Nanobody design against an Actinomycetes Tyr recombinase domain-containing protein

The target is a Tyr recombinase domain-containing protein from Actinomycetes, possibly just one domain of it. Its site spans helical surface, strands and a loop. The binder is a nanobody, numbered sequentially rather than by an antibody scheme. All structures here are modeled, so every effect on binding is a prediction, not a measurement.

Target sequence: MEIPPQKSQRAAPLTAQQRLALLGRVLTDDTSPPRTRVAAILLLLYAQPVSRIIRLTLEDVIHDNGQIFIRFGQPPSPVPEPFSALLLDYLATRADMSTATNPNSPWLFPGRRARQPLRPEALGRQITRMGVPTIAGRSAAIRQHVQDSPSPIVADALGYHPVTTAKLAAETGTTYSRYAPGDHGQSPRPLPKRRTDDS

Starting nanobody: QVQLVESGGGLVQAGGSLRLSCAASGYISILNFMGWYRQAPGKERELVAGIKLLRDSTYYADSVKGRFTISRDNAKNTVYLQMNSLKPEDTAVYYCAAKELTPRNTEYWGQGTQVTVSS

Here is the predicted structure of the unmutated complex.
């Protein structure tokens, strides 16, 4: 901030260290429900917004050769320890409750009504009550991903639009600004009709 | 596809022991259950022992309690059935089974392994 913070009366963005501290706290917070902890990790670790989290199904949770994955896009994302243990604990709790309110639900996060997922507003409130800021936390997560991997790869794996991850990569100063795959950046080419193409 | 490979069957004298193993591979969804069923000639297939994989909780048929122990090796996705104090009435084909967590609750079966207990 070159000028006094009063011009930006919003809270500072979540730093990488703050995000990691929140991840560690959520992973060790035995006082919070496993469901809310899993959802918070999906947001903080995989940059998944609440609106996508509620649409995950049991079939999106994959086991392959002793490793657990979650399908947010292609390829499925690995689930490392200790998050894998928390996820399995949640799945066990979910299985125990399946006969009460929403039996045979396909949703990773079943709602109160038959065949419905959790409402996004309810899950969002539960996450923020744990002290996890959903907007700032997800923003920090996706920015970290585009720093660590090429933006088209991040978009495919996490289900983001390639334009979105390309913009975020450019904002963070990474060298992985690959919105136009197949371009070898040897010579710039004129775009045919860039000014009028609003899709 | 889920594949279940049993091993460890054979011929043993009454009072002896055998250890069955079942290795699960190729599955895509989380398994919620693995267990052992047996089918003796002329009888219906019965659940002998099972383990709910998410809770590590076990089940035993009354006829085998205290003699059989089911266990798992998480690193290898393998389930074992330790069978002690075997009796001739334990003679059967033993089948490994697994069930997915998904709503379809798909069941998978091994090809079976023969256990024969001689007098």
């Amino acid at each position: 901030m070159e000028i006094p913070p009063q011009k930006s009366q919003r809270a500072a963005p979540l730093t990488a260290q703050q995000r990691l501290a929140l991840l560690g706290r959520v992973l060790t917070d035995d006082t919070s429900p496993p469901r809310t902890r899993v959802a918070a990790i999906l947001l903080l670790l995989y940059a998944q917004p609440v609106s996508r989290i509620i649409r995950l199904t049991l079939e999106d949770v994959i086991h392959d050769n002793g490793q657990i994955f979650i399908r947010f896009g292609q390829p499925p994302s690995p689930v490392p320890e200790p998050f894998s243990a928390l996820l399995l604990d949640y799945l066990a709790t979910r299985a125990d409750m399946s006969t009460a309110t929403n039996p045979n639900s396909p949703w990773l996060f079943p709602g109160r009504r038959a065949r419905q997922p959790l409402r996004p507003e309810a899950l969002g409130r539960q996450i923020t009550r744990m002290g996890v800021p959903t907007i700032a936390g997800r923003s920090a997560a996706i920015r970290q991903h585009v720093q660590d991997s090429p933006s088209p790869i991040v978009a495919d794996a996490l289900g983001y639009h390639p334009v979105t991850t390309a913009k975020l990569a450019a904002e963070t100063g990474t060298t992985y600004s690959r919105y136009a795959p197949g371009d070898h950046g040897q010579s710039p080419r004129p775009l045919p009709k860039r000014r009028t193409d609003d899709s | 596809q889920v594949q279940l490979v049993e091993s460890g069957g054979g011929l043993v004298q009454a009072g002896g022991s055998l250890r069955l193993s079942c290795a699960a591979s190729g599955y895509i969804s989380i398994l919620n259950f693995m267990g052992w069923y047996r089918q003796a000639p002329g009888k219906e297939r019965e659940l002998v022992a099972g383990i709910k994989l998410l809770r590590d909780s076990t089940y035993y048929a009354d006829s085998v309690k205290g003699r059989f122990t089911i266990s798992r090796d998480n690193a290898k996705n393998t389930v074992y059935l330790q069978m002690n104090s075997l009796k001739p009435e334990d003679t059967a084909v033993y089948y490994c089974a697994a069930k997915e967590l998904t709503p379809r609750n798909t069941e998978y079966w091994g090809q079976g392994t023969q256990v024969t207990v001689s007098s």

The site includes target L58, E59 and much of L88 to T99 in helices, V61 to H63 and I68 in strands, and the loop from P103 to P106. Mutations are always in the binder. The incumbent is the best design so far, and each variant is built from it.

Variant 1. Given I28V+R55Q, the variant is expected to fall far short of the incumbent in binding. Binder I28, in CDR1, shares a backbone hydrogen bond with target H63, while R55, in CDR2, rests on target A92 and forms a salt bridge with D96. Valine keeps the backbone groups, but glutamine loses the charge, making R55Q the likelier liability. The variant cannot be placed reliably on the target.

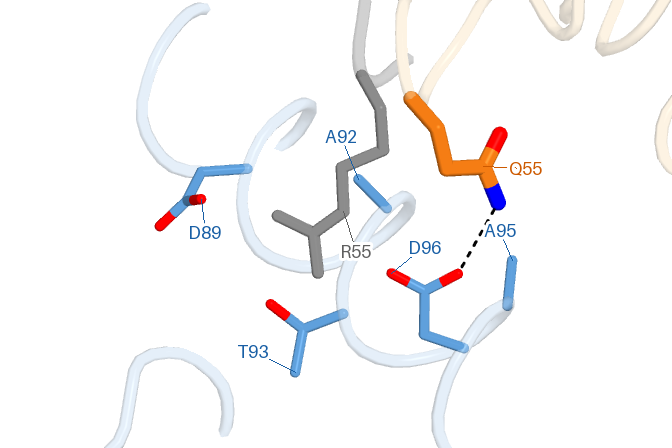
R55Q near target D89, A92, T93 and D96, with the old side chain gray, the new one orange and target residues blue. In every panel, a dashed line is a polar contact in that particular model; only those that persist from model to model count as bonds in the text.

Variant 2. The outlook for Y27Q+L101M is binding likely far worse than the incumbent's. Binder Y27, in CDR1, lies against target H63 and hydrogen-bonds to it, and L101, in CDR3, nestles against target L58 and L91. Trading a ring and a branched side chain for flexible ones may loosen both contacts, but no dependable complex emerges to confirm it.

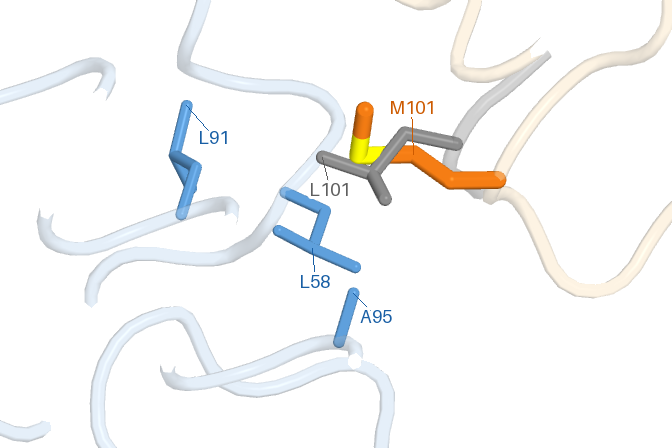
L101M near target L58, L91 and A95, with the variant overlaid on the earlier pose.

Variant 3. The short version for R55P+P103W: likely much worse binding. Proline at 55 gives up the salt bridge to target D96 and constrains the backbone. Tryptophan adds considerable bulk where binder P103, in CDR3, meets target N104 and P106. Either could explain why the binding geometry becomes uncertain.

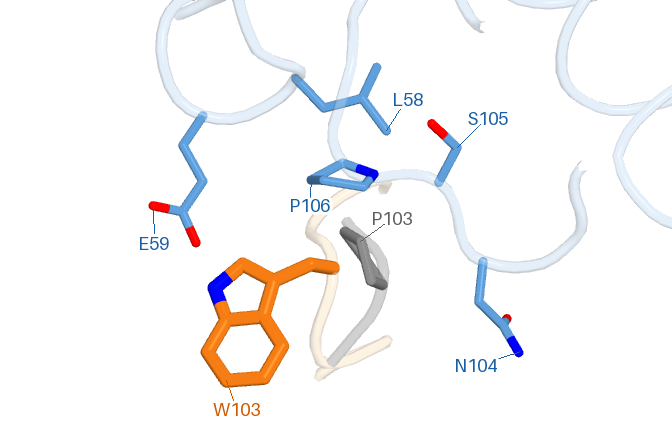
P103W near target N104, S105 and P106, with the variant overlaid on the earlier pose.

Variant 4. All told, the L54M+R55K variant is predicted to bind far more weakly. Binder L54, in CDR2, sits against target L91 and A92. Methionine stays hydrophobic and lysine stays positive, yet no convincing arrangement is found. Leucine's shape or arginine's reach and hydrogen bonding may matter, though the pair cannot tell us which.

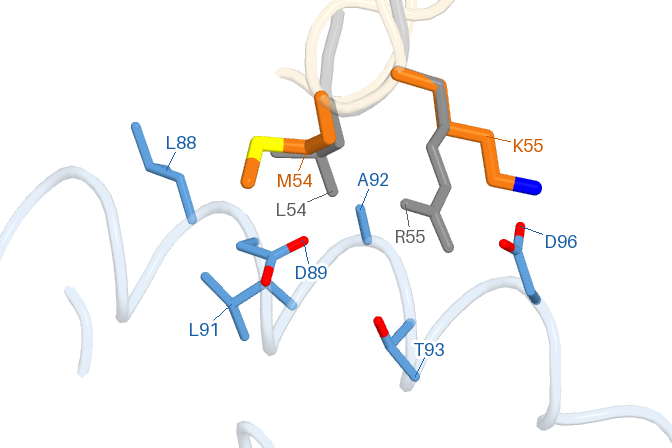
L54M+R55K near target L91, A92 and D96, with the variant overlaid on the earlier pose.

Variant 5. With the incumbent as the baseline, I28T+P103A raises predicted affinity. Binder T28 keeps the backbone hydrogen bond with target H63, and A103 still meets target P106 but no longer N104. These contacts do not explain the gain, and neither mutation can take sole credit. Both carry forward in the new incumbent.

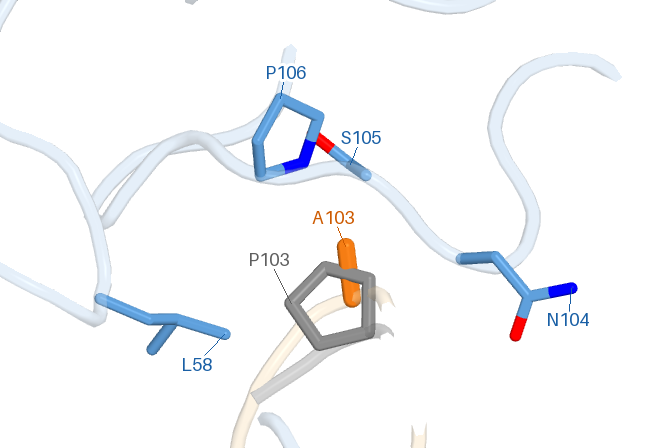
P103A near target L58, N104, S105 and P106.

Variant 6. Given Y27S+R55E, the variant is expected to bind far less well than the incumbent. In the incumbent, binder R55 forms salt bridges with target D89 and D96, hydrogen-bonds to T93 and leans on A92. Glutamate would probably be repelled by those aspartates, while serine at 27 removes the ring beside target H63. The model settles on no reliable placement.

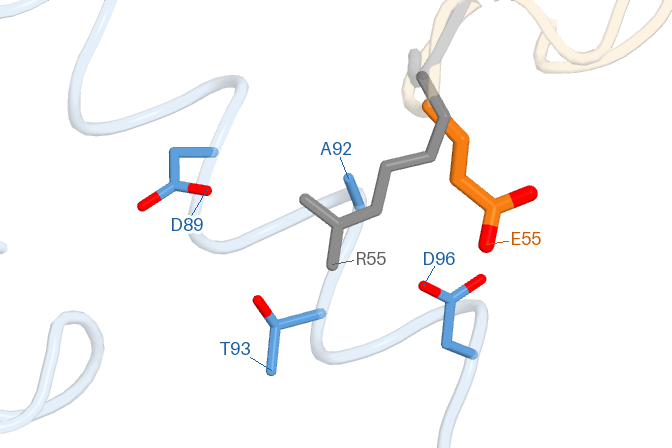
R55E near target D89, A92, T93 and D96, with the variant overlaid on the earlier pose.

Variant 7. For N32Y+L54W, binding is likely far worse than the incumbent's. Binder N32, in CDR1, only grazes target A95, and L54 fits against target L91 and A92. Two large aromatics may crowd this helical face, but the variant's position is too uncertain to show a clash.

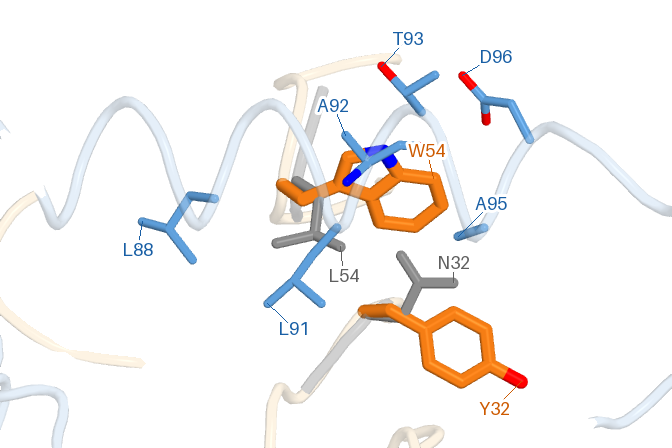
N32Y+L54W near target L91, A92 and A95, with the variant overlaid on the earlier pose.

Variant 8. In short, L101P+A103R likely binds much worse. Proline removes the leucine that contacts target L58 and L91 and may reshape CDR3. Arginine puts a long, charged side chain where alanine sits against target P106. No trustworthy complex results, and the two effects cannot be separated.

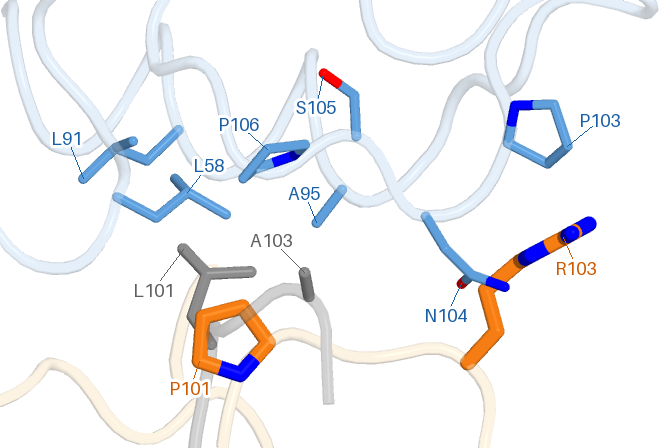
L101P+A103R near target L58, L91 and P106, with the variant overlaid on the earlier pose.

Variant 9. Overall, the T28F+L54W variant is predicted to bind far more weakly. Phenylalanine could in principle keep the backbone bond to target H63, but the variant finds no clear binding mode. This second setback with L54W suggests too much bulk beside target L91 and A92, although both cases include another mutation.

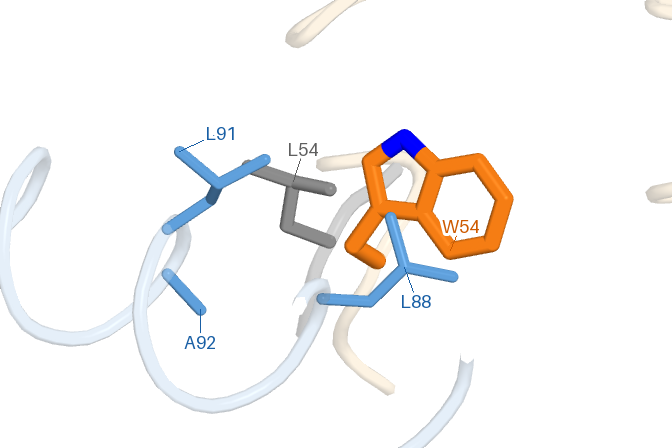
L54W near target L88, L91 and A92, with the variant overlaid on the earlier pose.

Variant 10. Relative to the incumbent, T102S raises predicted affinity. Binder T102, in CDR3, brushes target L58 and E59, whereas serine brushes only L58. Removing a methyl group might let the loop settle more easily, but the contacts reveal no clear cause. T102S joins the incumbent.

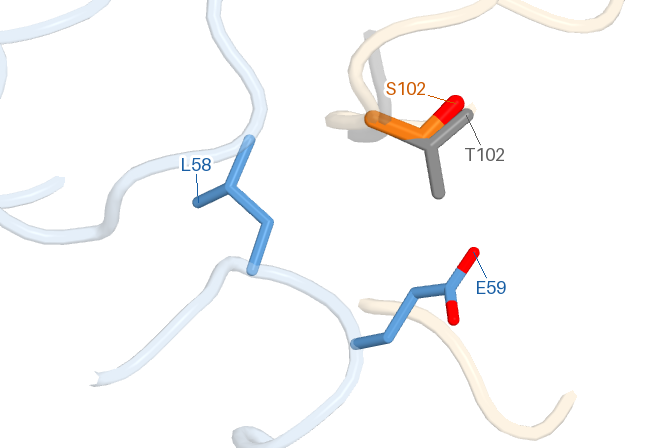
T102S near target L58 and E59.

Variant 11. Given N32L+L101G, the variant is expected to fall well below the incumbent in binding. Leucine at 32 offers hydrophobic surface near target A95, but glycine at 101 removes the whole side chain that covers target L58 and L91. That loss plausibly explains the poorly defined complex, leaving the worth of N32L unknown.

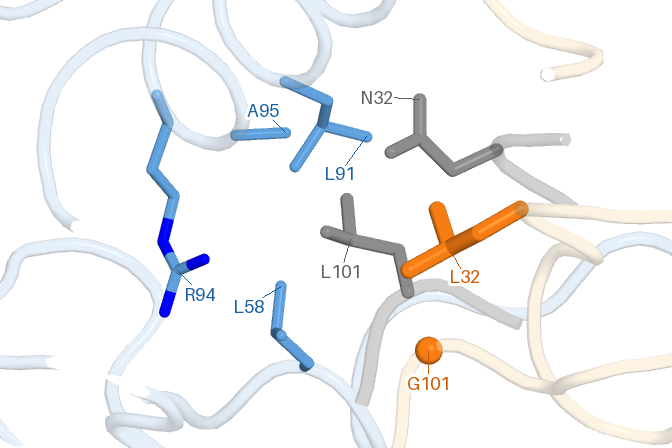
N32L+L101G near target L58, L91, R94 and A95.

Variant 12. With T28Y, binding is likely worse than the incumbent's. Tyrosine keeps the backbone hydrogen bond to target H63 and adds contact with that residue. The extra contact evidently does not pay for whatever is lost with threonine.

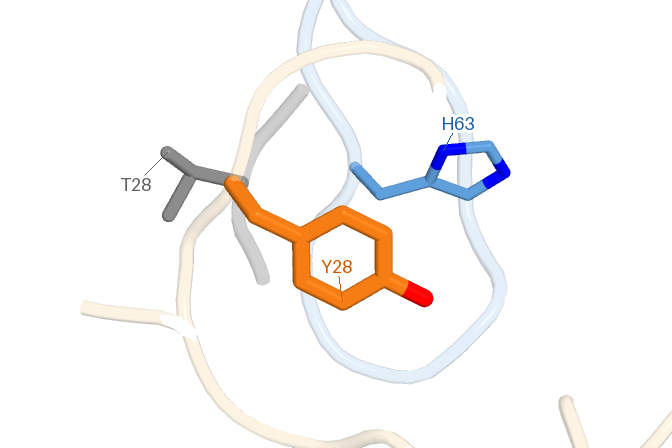
T28Y beside target H63.

Variant 13. The short version for T28S: likely worse binding. The backbone bond to target H63 survives again, so the contacts do not account for the drop. Serine and tyrosine both lack threonine's beta branch, which may help hold the binder backbone in shape against the target strand.

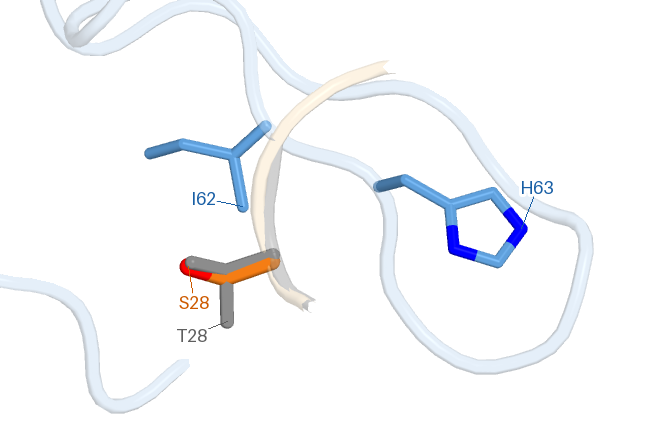
T28S beside target I62 and H63.

Variant 14. All told, the S29R+N32I variant is predicted to bind more strongly. Binder S29, in CDR1, only skims target V61 and H63, whereas arginine lies along target E59 and forms a salt bridge with it. I32 makes firm contact with target A95, which binder L101 now also reaches, while binder I30 leaves target V61. Charge pairing and hydrophobic cover may both contribute, and the two mutations carry forward together.

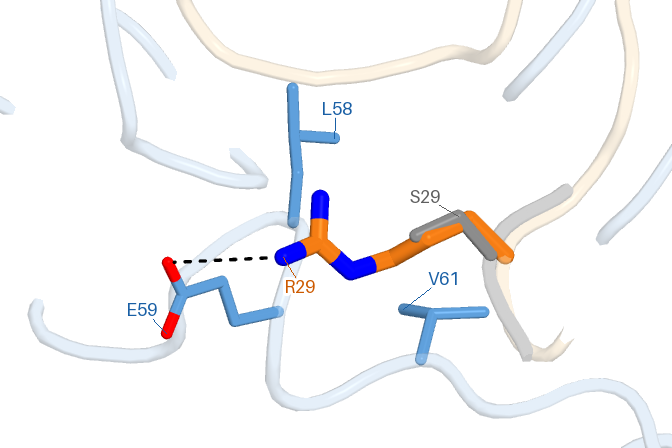
S29R near target L58, E59 and V61.

Variant 15. Against the incumbent, K52R+L54S sharply lowers predicted affinity. In CDR2, R52 turns lysine's marginal contact with target D96 into a salt bridge, but S54 loses target L91 and hardly reaches A92. Binder R55 loses both A92 and D96, and L101 loses A95, although I30 gains target H63. The new salt bridge thus seems only to replace an old one while hydrophobic contact shrinks.

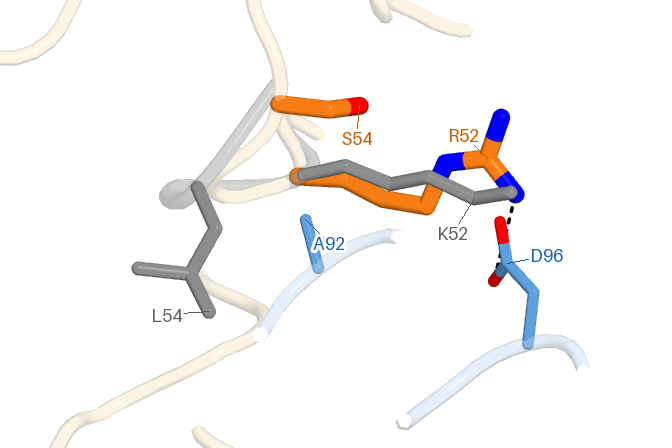
K52R+L54S near target A92 and D96, with the old binder overlaid on the new pose.

The best design is variant 14, carrying I28T+S29R+N32I+T102S+P103A. It is predicted to bind far better than the start, and its interface is modeled with confidence.

Final nanobody: QVQLVESGGGLVQAGGSLRLSCAASGYTRILIFMGWYRQAPGKERELVAGIKLLRDSTYYADSVKGRFTISRDNAKNTVYLQMNSLKPEDTAVYYCAAKELSARNTEYWGQGTQVTVSS

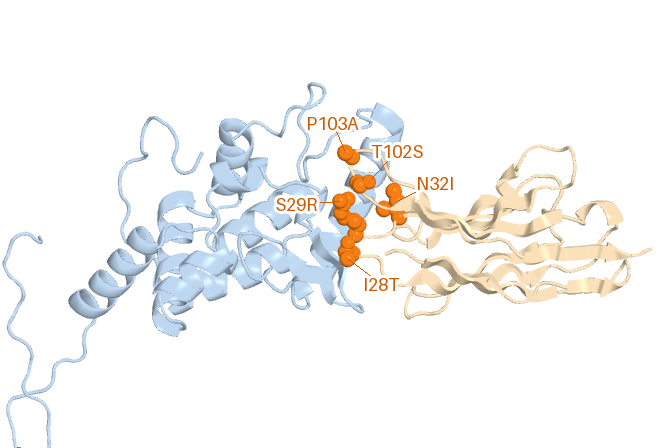
The final complex, with the target pale blue, the binder pale orange and side chains that differ from the start as orange spheres.

The predictions favor medium-sized hydrophobic side chains over target L58, L91, A92 and A95, supplied by binder L54, L101 and I32. They also favor arginines facing acidic residues, with binder R55 at target D96 and R29 at target E59. Along the strands, binder T28 holds the backbone bond to target H63, Y27 rests against that histidine, and I30 meets target I68. In CDR3, the favored design has small residues, S102 and A103, the latter against target P106.

The predictions argue against serine or tyrosine at binder 28 and against replacing Y27, L54, R55 or L101. Every variant that changes one of those four fares far worse, even with similar chemistry, as do those with a large side chain at 103. Each of these carries two mutations, however, so the case against any one replacement remains an inference.